# Shaping a minibinder for a Methylocystis methyltransferase

The target is a methyltransferase from Methylocystis.

Target sequence: MERLVVWRELIGRYARPGARALDAGCGSGVLSFVAAQHVRSVLAFDASPEMIRIAREKQARSGGIENVSFREMRMENLQALDGESFSLVMSSSVLEYLDDFWGAIDALSSLMAPDGALIFSVPNVQSLYRRFERTIFDMTGRPRYLAFVKFCFNHTEIAEGLKARGLTPVDVRYYAAAPLLSGPARAVGRAEYADNLIAYVCRKS

Starting binder: DEFYFEDDRSFRRGPYYFEIVPDPYYRGLVTVYVYDRRRRLIDAYRVPYDPAYFGNNIRLFARYVWNNYFAQEYG

Folding the sequences together gives this model.
């Protein structure tokens, strides 16, 4: 719920009618279908043929969502889209698993229209939950998924890296409440210590 | 409104069944498959998850994934 609430709001606010959206790492197309309500067309891709099949089946069952194109493609192959331009570029819960996070940001940025927006999510490395999780991983090698997550940037480093690349963060949202910790932290207005994910909205500077 | 647990990798809520499977493309993620009342596959989500961290307590994972991924669409 919280993820879809945040992303619906951001997509609705930053999408431009009559323009195109890109959903990079679309999974089963949940956010692609949201964006389709706000733009002329959506191009969506995912590396998983299974996710693309499910997304196409969902589209067929919808009876009316005709403006989304799903393609099997890897994030590392974004050069296949060279010369295209999108007013809304989205990447949710994908970038932190890539070997070259900033290279992916650069490639996505190159596909943004001059007045476009980039919305992407990253792990909140400053949450108390993730700090505890990282400490346990450093001691035990668990949870194992941390061995595959290369992302280690905090909010300040992300903001600086974006600005160095001509991207201005214009909105930041925390979401995906951690078990046991998010209730107390949110009650005192400190969601940045409890929520597990951050969505950034950027424009070209 | 309540979670019902069939085993340590699946649960039911309302008319929907959820199956948790390691993701074949991104290690450190799981795929949560969504089935309707007739057990037909209708959706899937990739979710950050370590089964060793949540998997000893599927109830915590089910609450987490429901609240953050499924409740608006399937609630």
């Amino acid at each position: 719920m919280e993820r879809l609430v945040v992303w619906r709001e951001l997509i609705g606010r930053y999408a431009r009618p009559g323009a195109r959206a890109l959903d990079a790492g679309c999974g089963s197309g949940v956010l692609s279908f949201v964006a389709a309500q706000h733009v002329r067309s959506v191009l969506a891709f995912d590396a998983s043929p299974e996710m693309i099949r499910i997304a196409r089946e969902k589209q067929a069952r919808s009876g009316g969502i005709e403006n989304v194109s799903f393609r099997e493609m890897r994030m590392e192959n974004l050069q296949a889209l060279d010369g295209e331009s999108f007013s809304l570029v989205m990447s949710s819960s994908v970038l932190e698993y890539l070997d070259d996070f900033w290279g992916a940001i650069d490639a996505l940025s190159s596909l943004m229209a001059p007045d476009g927006a980039l919305i992407f999510s990253v792990p909140n490395v400053q949450s108390l939950y993730r700090r505890f999780e990282r400490t346990i991983f450093d001691m035990t090698g668990r949870p194992r998924y941390l061995a595959f997550v290369k992302f280690c940037f905090n909010h300040t480093e992300i903001a600086e890296g974006l600005k160095a690349r001509g991207l201005t963060p214009v909105d930041v949202r925390y979401y995906a409440a951690a078990p046991l910790l998010s209730g107390p932290a949110r009650a005192v207005g400190r969601a940045e210590y409890a929520d597990n994910l951050i969505a950034y909205v950027c424009r070209k500077s | 409104d309540e979670f019902y647990f069939e085993d340590d990798r699946s649960f039911r809520r309302g008319p929907y069944y959820f199956e948790i499977v390691p993701d074949p493309y991104y290690r450190g993620l799981v795929t949560v498959y969504v089935y309707d009342r007739r057990r037909r596959l209708i959706d899937a989500y990739r979710v950050p998850y370590d089964p060793a961290y949540f998997g000893n307590n599927i109830r915590l994972f089910a609450r987490y994934v429901w609240n953050n991924y499924f409740a608006q669409e399937y609630g």

Every structure here is computed, and every change in binding is a model's prediction rather than a measurement.

## Candidate 1

Q: The starting binder is our template. Its strand residue D43 hydrogen-bonds to target S28 and forms a salt bridge with target K58, while its helix residue E73 grazes target V30 and K58. Is D43→L + E73→H likely to gain or lose affinity?

A: Likely to lose a great deal. The model cannot place this binder reliably. Removing both acids near K58 may be responsible, though neither swap is tested alone.

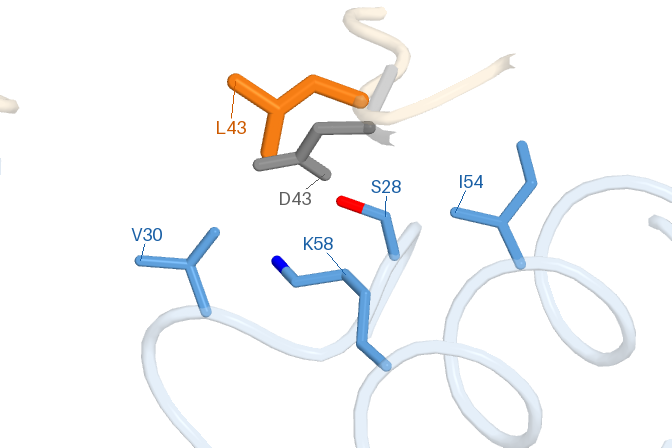
D43→L near target S28 and K58, with the old side chain gray, the new one orange and target residues blue. Here and below, any dashes link polar atoms that lie close in one sampled model; the text goes by what most predictions agree on, which may be fewer bonds.

## Candidate 2

Q: On the binder's helix, W66 has no stable contact and Y69 rests against target R3. Can we make W66→M + Y69→Q without losing binding?

A: Yes, predicted binding holds steady, so the template stays. Q69 still meets R3, suggesting that a ring is optional here. The binder shifts, trading some contacts for others.

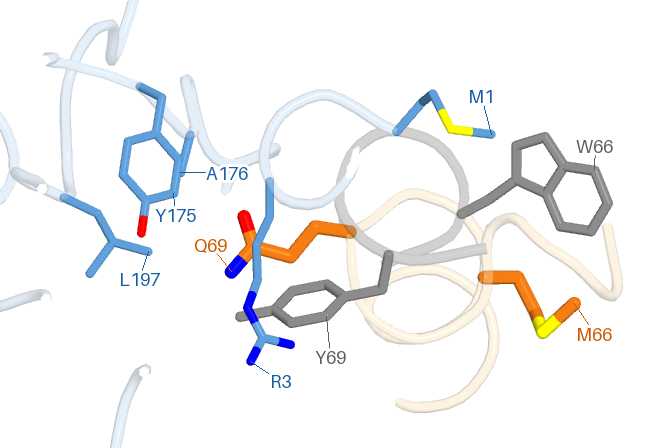
W66→M + Y69→Q, with target R3, Y175 and L197.

## Candidate 3

Q: Binder loop residue R27 lies against target F148, and Y69 against target R3. Does R27→L + Y69→H tighten or loosen binding?

A: Seemingly neither, by prediction, and both swaps are dropped. L27 keeps the F148 contact, which apparently needs no charge, while H69 only brushes R3.

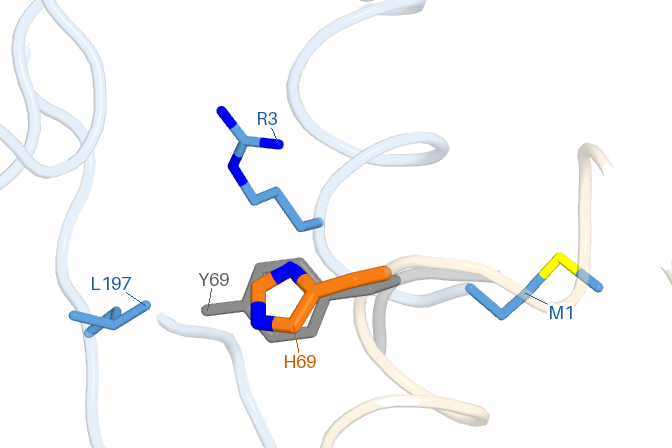
Y69→H beside target M1, R3 and L197.

## Candidate 4

Q: Binder helix residue Y64 touches target A177. How does predicted affinity respond to Y64→F?

A: It holds steady, and the template keeps tyrosine. Without the hydroxyl, F64 has no lasting contact, and binder N68 loses its hydrogen bond to A177's backbone. These interactions seem to matter little in this template.

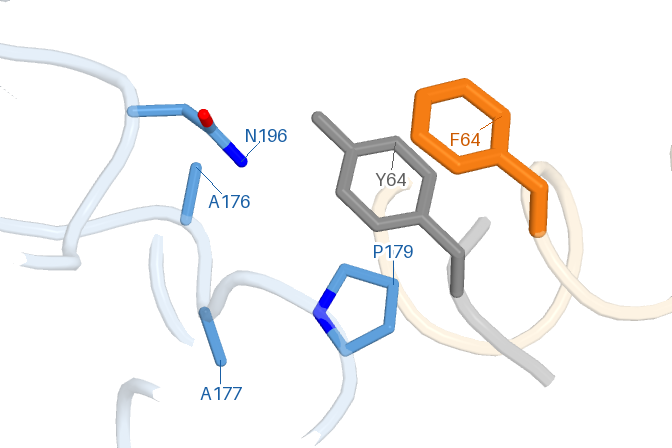
Y64→F near target A176, A177 and N196.

## Candidate 5

Q: Binder loop residue Y49 skims target Y145. Should we expect Y49→L to gain or lose affinity?

A: Likely neither, so it is set aside. L49 only grazes target R130, Y145 and N196, which suggests a peripheral position. Binder Y53 gains a hydrogen bond to N196 without evident benefit.

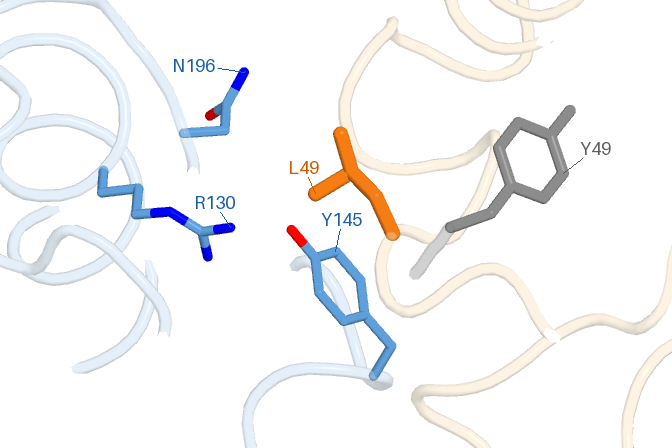
Y49→L with target R130, Y145 and N196.

## Candidate 6

Q: Binder strand residue A44 sits against target M51 and hydrogen-bonds through its backbone to target S28. Binder helix residue Q72 contacts target L4 and V5. Is binding safe with A44→S + Q72→E?

A: No, predicted binding drops sharply, and no dependable complex emerges. Both swaps add polarity beside hydrophobic side chains, so either could be responsible.

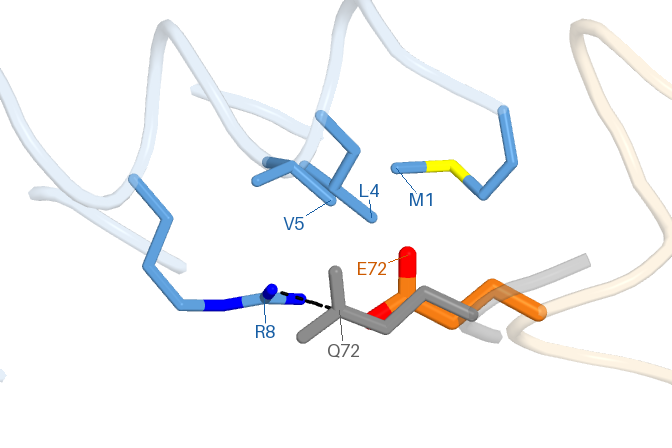
Q72→E near target L4, V5 and R8.

## Candidate 7

Q: Binder loop residue P51 has no consistent contact with the target. Is binding tighter or looser with P51→Y?

A: Tighter, by the look of the prediction, and this becomes the template. Y51 makes no steady contact either, though binder R63 now reaches target P179. Removing proline may let the loop settle differently.

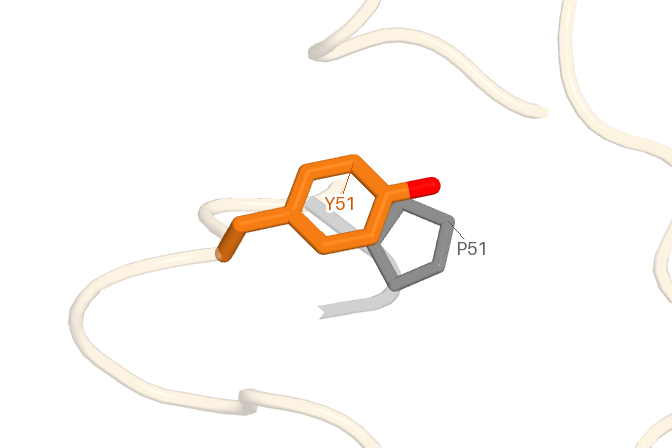
P51→Y, with the old binder laid onto the new pose and no target residue close enough to draw.

## Candidate 8

Q: Binder loop residue E2 has no regular partner, and binder strand residue L29 leans on target Y97. What does E2→D + L29→A do to predicted affinity?

A: It stays about level, and the template is unchanged. A29 still touches Y97, so a methyl group appears sufficient there.

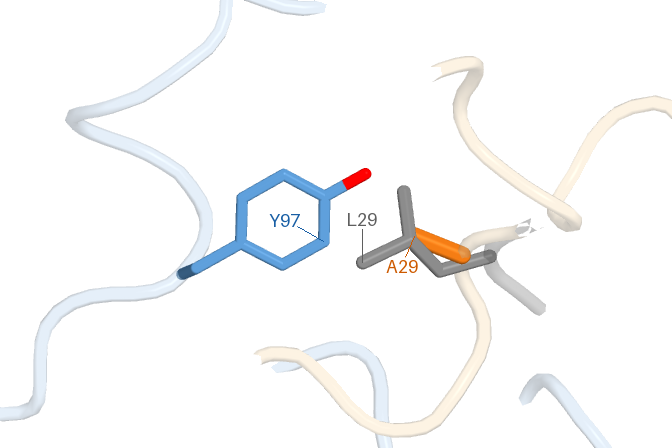
L29→A beside target Y97.

## Candidate 9

Q: Binder Q72 now contacts target L4 and makes a backbone hydrogen bond to target E2. Is Q72→E alone likely to gain or lose affinity?

A: Likely to lose it, so glutamine stays. E72 keeps L4 and gains a salt bridge with target R8, but the bond to E2 disappears. An acid may sit poorly between a leucine and another acid, even with a positive partner available.

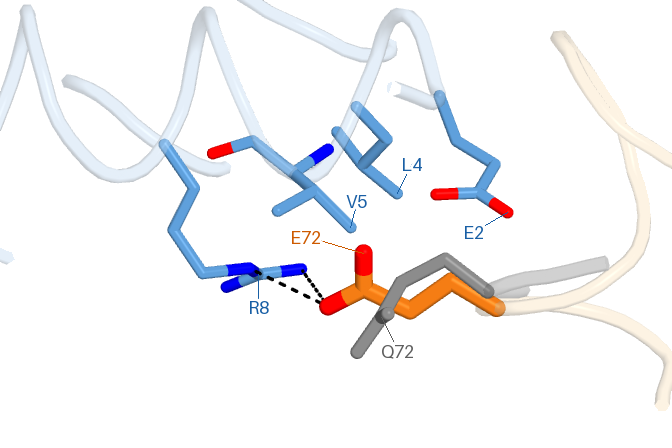
Q72→E among target E2, L4, V5 and R8.

## Candidate 10

Q: Binder strand residue R46 forms a salt bridge with target D46 and lies along target M51. Can we make R46→Q and keep binding?

A: No, binding is predicted to fall steeply. Q46 retains the M51 contact but has no charge to offer D46. This single swap points strongly to the salt bridge as an anchor.

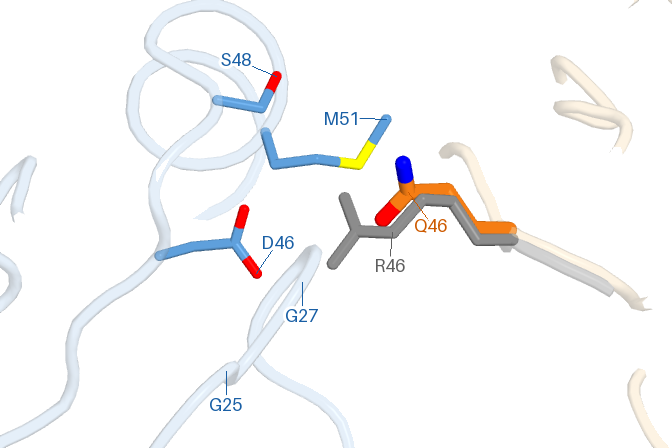
R46→Q near target D46, S48 and M51.

## Candidate 11

Q: In the binder's loop, Y49 now has no steady partner and A52 nestles against target E133. Does Y49→H + A52→Q tighten or loosen binding?

A: The prediction is looser, and the pair is discarded. Neither new residue holds a contact, and binder Y53 and R63 both leave target P179. Glutamine may be too large for alanine's place, but the swaps are not separated.

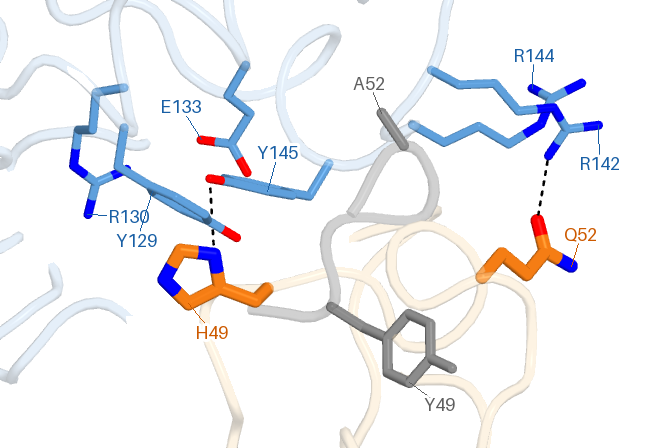
Y49→H + A52→Q near target R130, E133 and Y145, with the old binder laid onto the new pose.

## Candidate 12

Q: Binder helix residue R63 rests on target P179. What change in predicted affinity follows R63→D?

A: It falls, so arginine stays. D63 hardly reaches P179. Arginine's long aliphatic stem can probably cover the proline ring in a way that short, charged aspartate cannot.

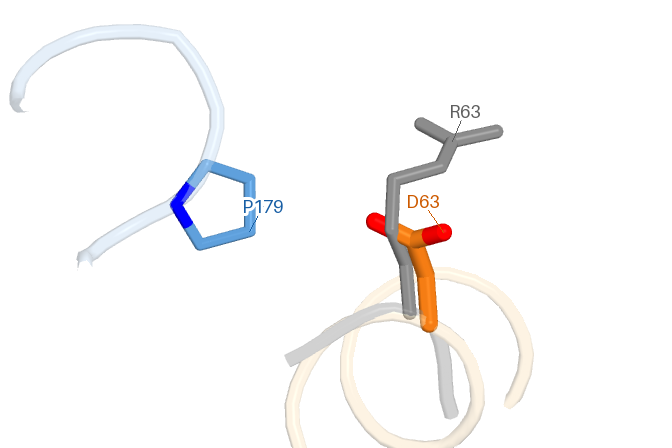
R63→D beside target P179.

## Candidate 13

Q: Binder A44 still touches target M51, with its backbone bonded to target S28. Would A44→V gain or lose affinity?

A: It likely loses heavily and is not kept. V44 preserves both interactions and adds target I54, but binder helix residues R63, Y64 and N68 lose contacts with target P179, A177 and R3, respectively. In this template, the extra bulk may nudge the helix out of place.

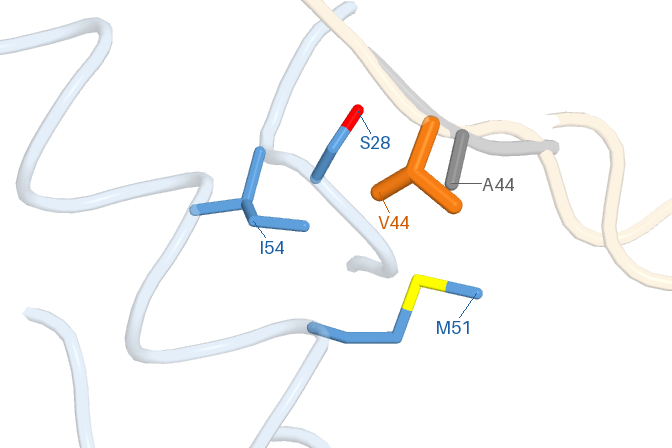
A44→V with target S28, M51 and I54.

## Candidate 14

Q: Binder L29 still leans on target Y97. Can we make L29→A alone without losing binding?

A: Yes, predicted binding improves, giving a new template. A29 keeps Y97, while binder Y25 meets target P49 and binder Y64 meets target N196. The smaller side chain may allow closer seating. In candidate 8, E2→D apparently masked this gain.

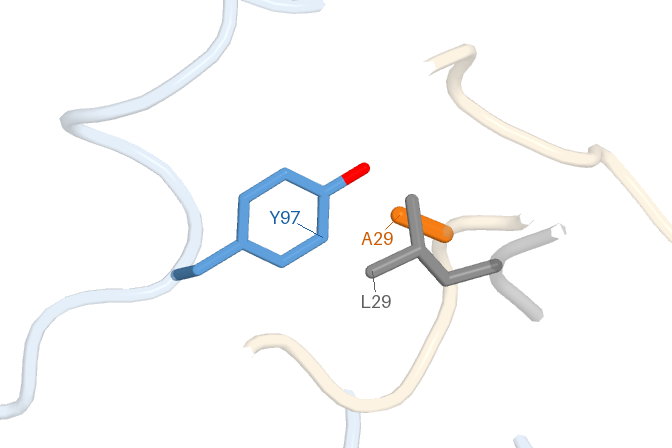
L29→A against target Y97.

## Candidate 15

Q: Binder R46 pairs with target D46. Binder loop residue D50 touches target Y129 and forms a salt bridge with target R130, close to the like-charged target E133. Is binding tightened or loosened by R46→G + D50→N?

A: Greatly loosened, in the model. Both salt bridges vanish, with G46 just brushing target M51 and N50 lying against target Y145. Candidate 10 suggests that losing R46 could suffice, leaving the share of D50→N unknown.

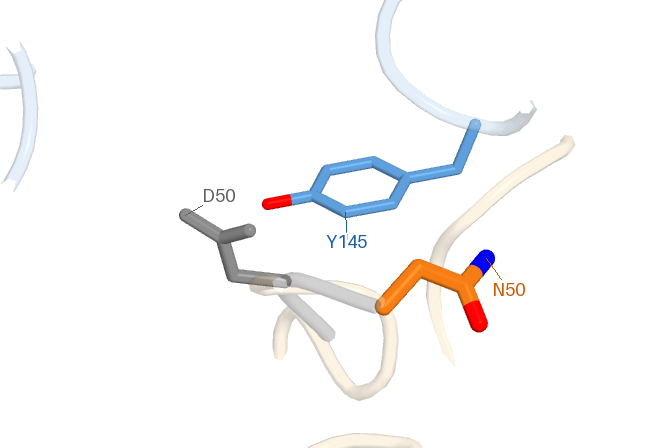
D50→N near target Y145, with the old binder laid onto the new pose.

## Candidate 16

Q: Binder loop residue Y53 contacts target Y129, A178, P179 and L181, and hydrogen-bonds to P179's backbone. Binder helix residue V65 has no stable contact. How does predicted affinity change with Y53→V + V65→F?

A: It rises, and both swaps enter the template. V53 keeps Y129, A178 and P179, while binder D50 and A52 come to rest against target R130. F65 has no steady target contact. Compact valine may seat the loop better, or phenylalanine may support the fold; neither can be credited alone.

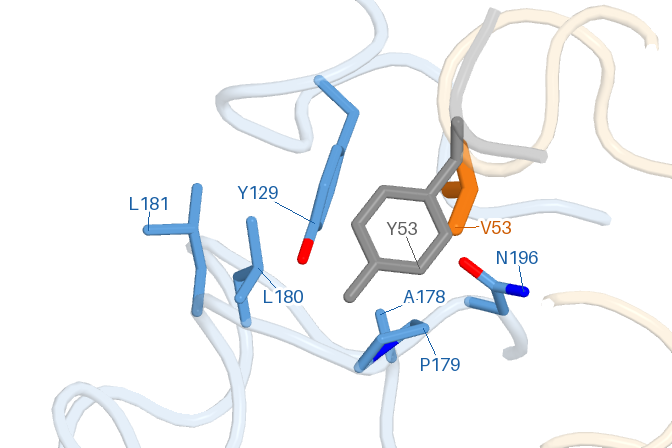
Y53→V among target Y129, A178, P179 and L181.

## Candidate 17

Q: Binder Y51 now lies against target P143 and Y145, and binder V53 against target Y129, A178 and P179. Is Y51→P + V53→Y likely to gain or lose affinity?

A: Likely to lose it, so the template stands. P51 keeps Y145 but not P143, and Y53 trades P179 for target N196. Both form new hydrogen bonds, to Y145 and target S127 respectively, yet binder D50 sits less snugly against target R130. The loop's overall fit seems to outweigh added bonds.

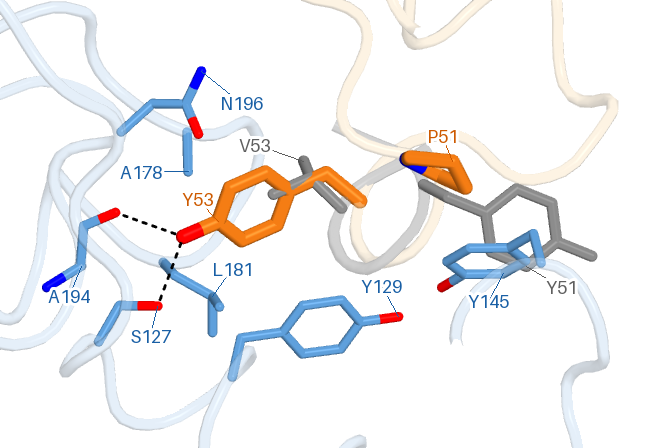
Y51→P + V53→Y near target S127, Y129, Y145 and N196.

## Candidate 18

Q: Binder A44 retains its contacts with target S28 and M51. Is binding safe with A44→V in the present template?

A: Yes, it is predicted to hold steady, though with no gain alanine stays. V44 again adds target I54, this time without the helix losing contacts. The cost in candidate 13 therefore seems to depend on the rest of the binder.

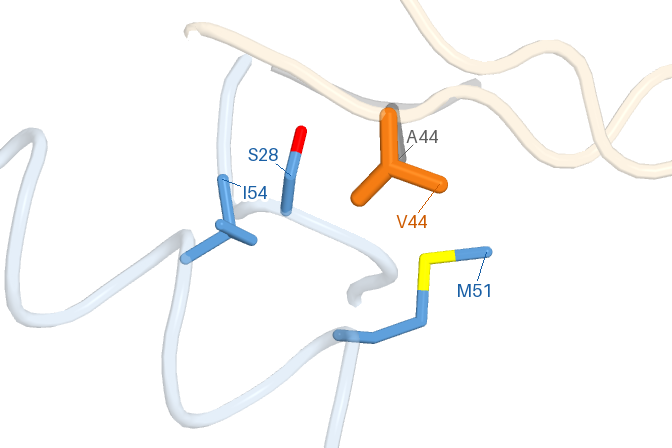
A44→V beside target S28, M51 and I54.

## What this target wants

The best design is candidate 16, which carries L29→A, P51→Y, Y53→V and V65→F and is predicted to bind far better than the start.

Final binder: DEFYFEDDRSFRRGPYYFEIVPDPYYRGAVTVYVYDRRRRLIDAYRVPYDYAVFGNNIRLFARYFWNNYFAQEYG

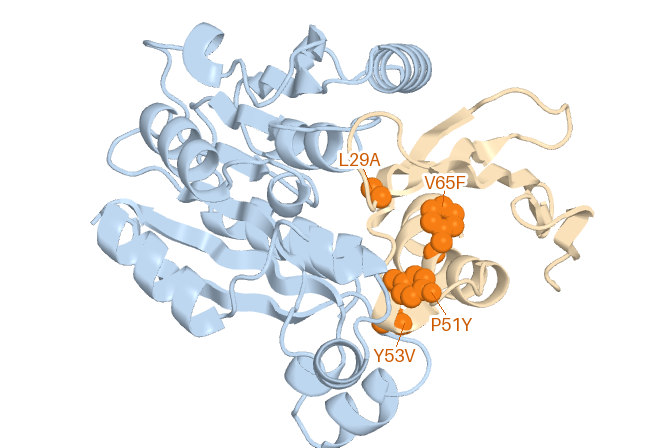
The final complex, with the target pale blue, the binder pale orange and the side chains that differ from the start as orange spheres.

The predictions favor a binder strand anchored by complementary charges. Arginine at 46, facing target D46, has the clearest support. Aspartate at 43 engages target S28 and K58, with binder E73 also pairing with K58, though these acids are only tested together. Alanine suits 44, where the backbone bonds to S28.

Elsewhere they favor close fit over bulk: alanine at binder position 29 against target Y97, and a loop running D50, Y51, A52, V53. That loop offers an acid to target R130, a ring to target P143 and Y145, and small nonpolar side chains to target Y129, A178 and P179. On the helix, neutral glutamine at 72 suits the target's N-terminal residues, and F65 accompanies V53 with its own contribution unresolved. Binder positions 27 and 69 appear tolerant.

The predictions argue against removing the charge at 46, placing acids at 63 or 72, and restoring proline at 51 together with tyrosine at 53. Valine at 44 is neutral at best, a reminder that an added contact helps only if the rest of the interface can accommodate it.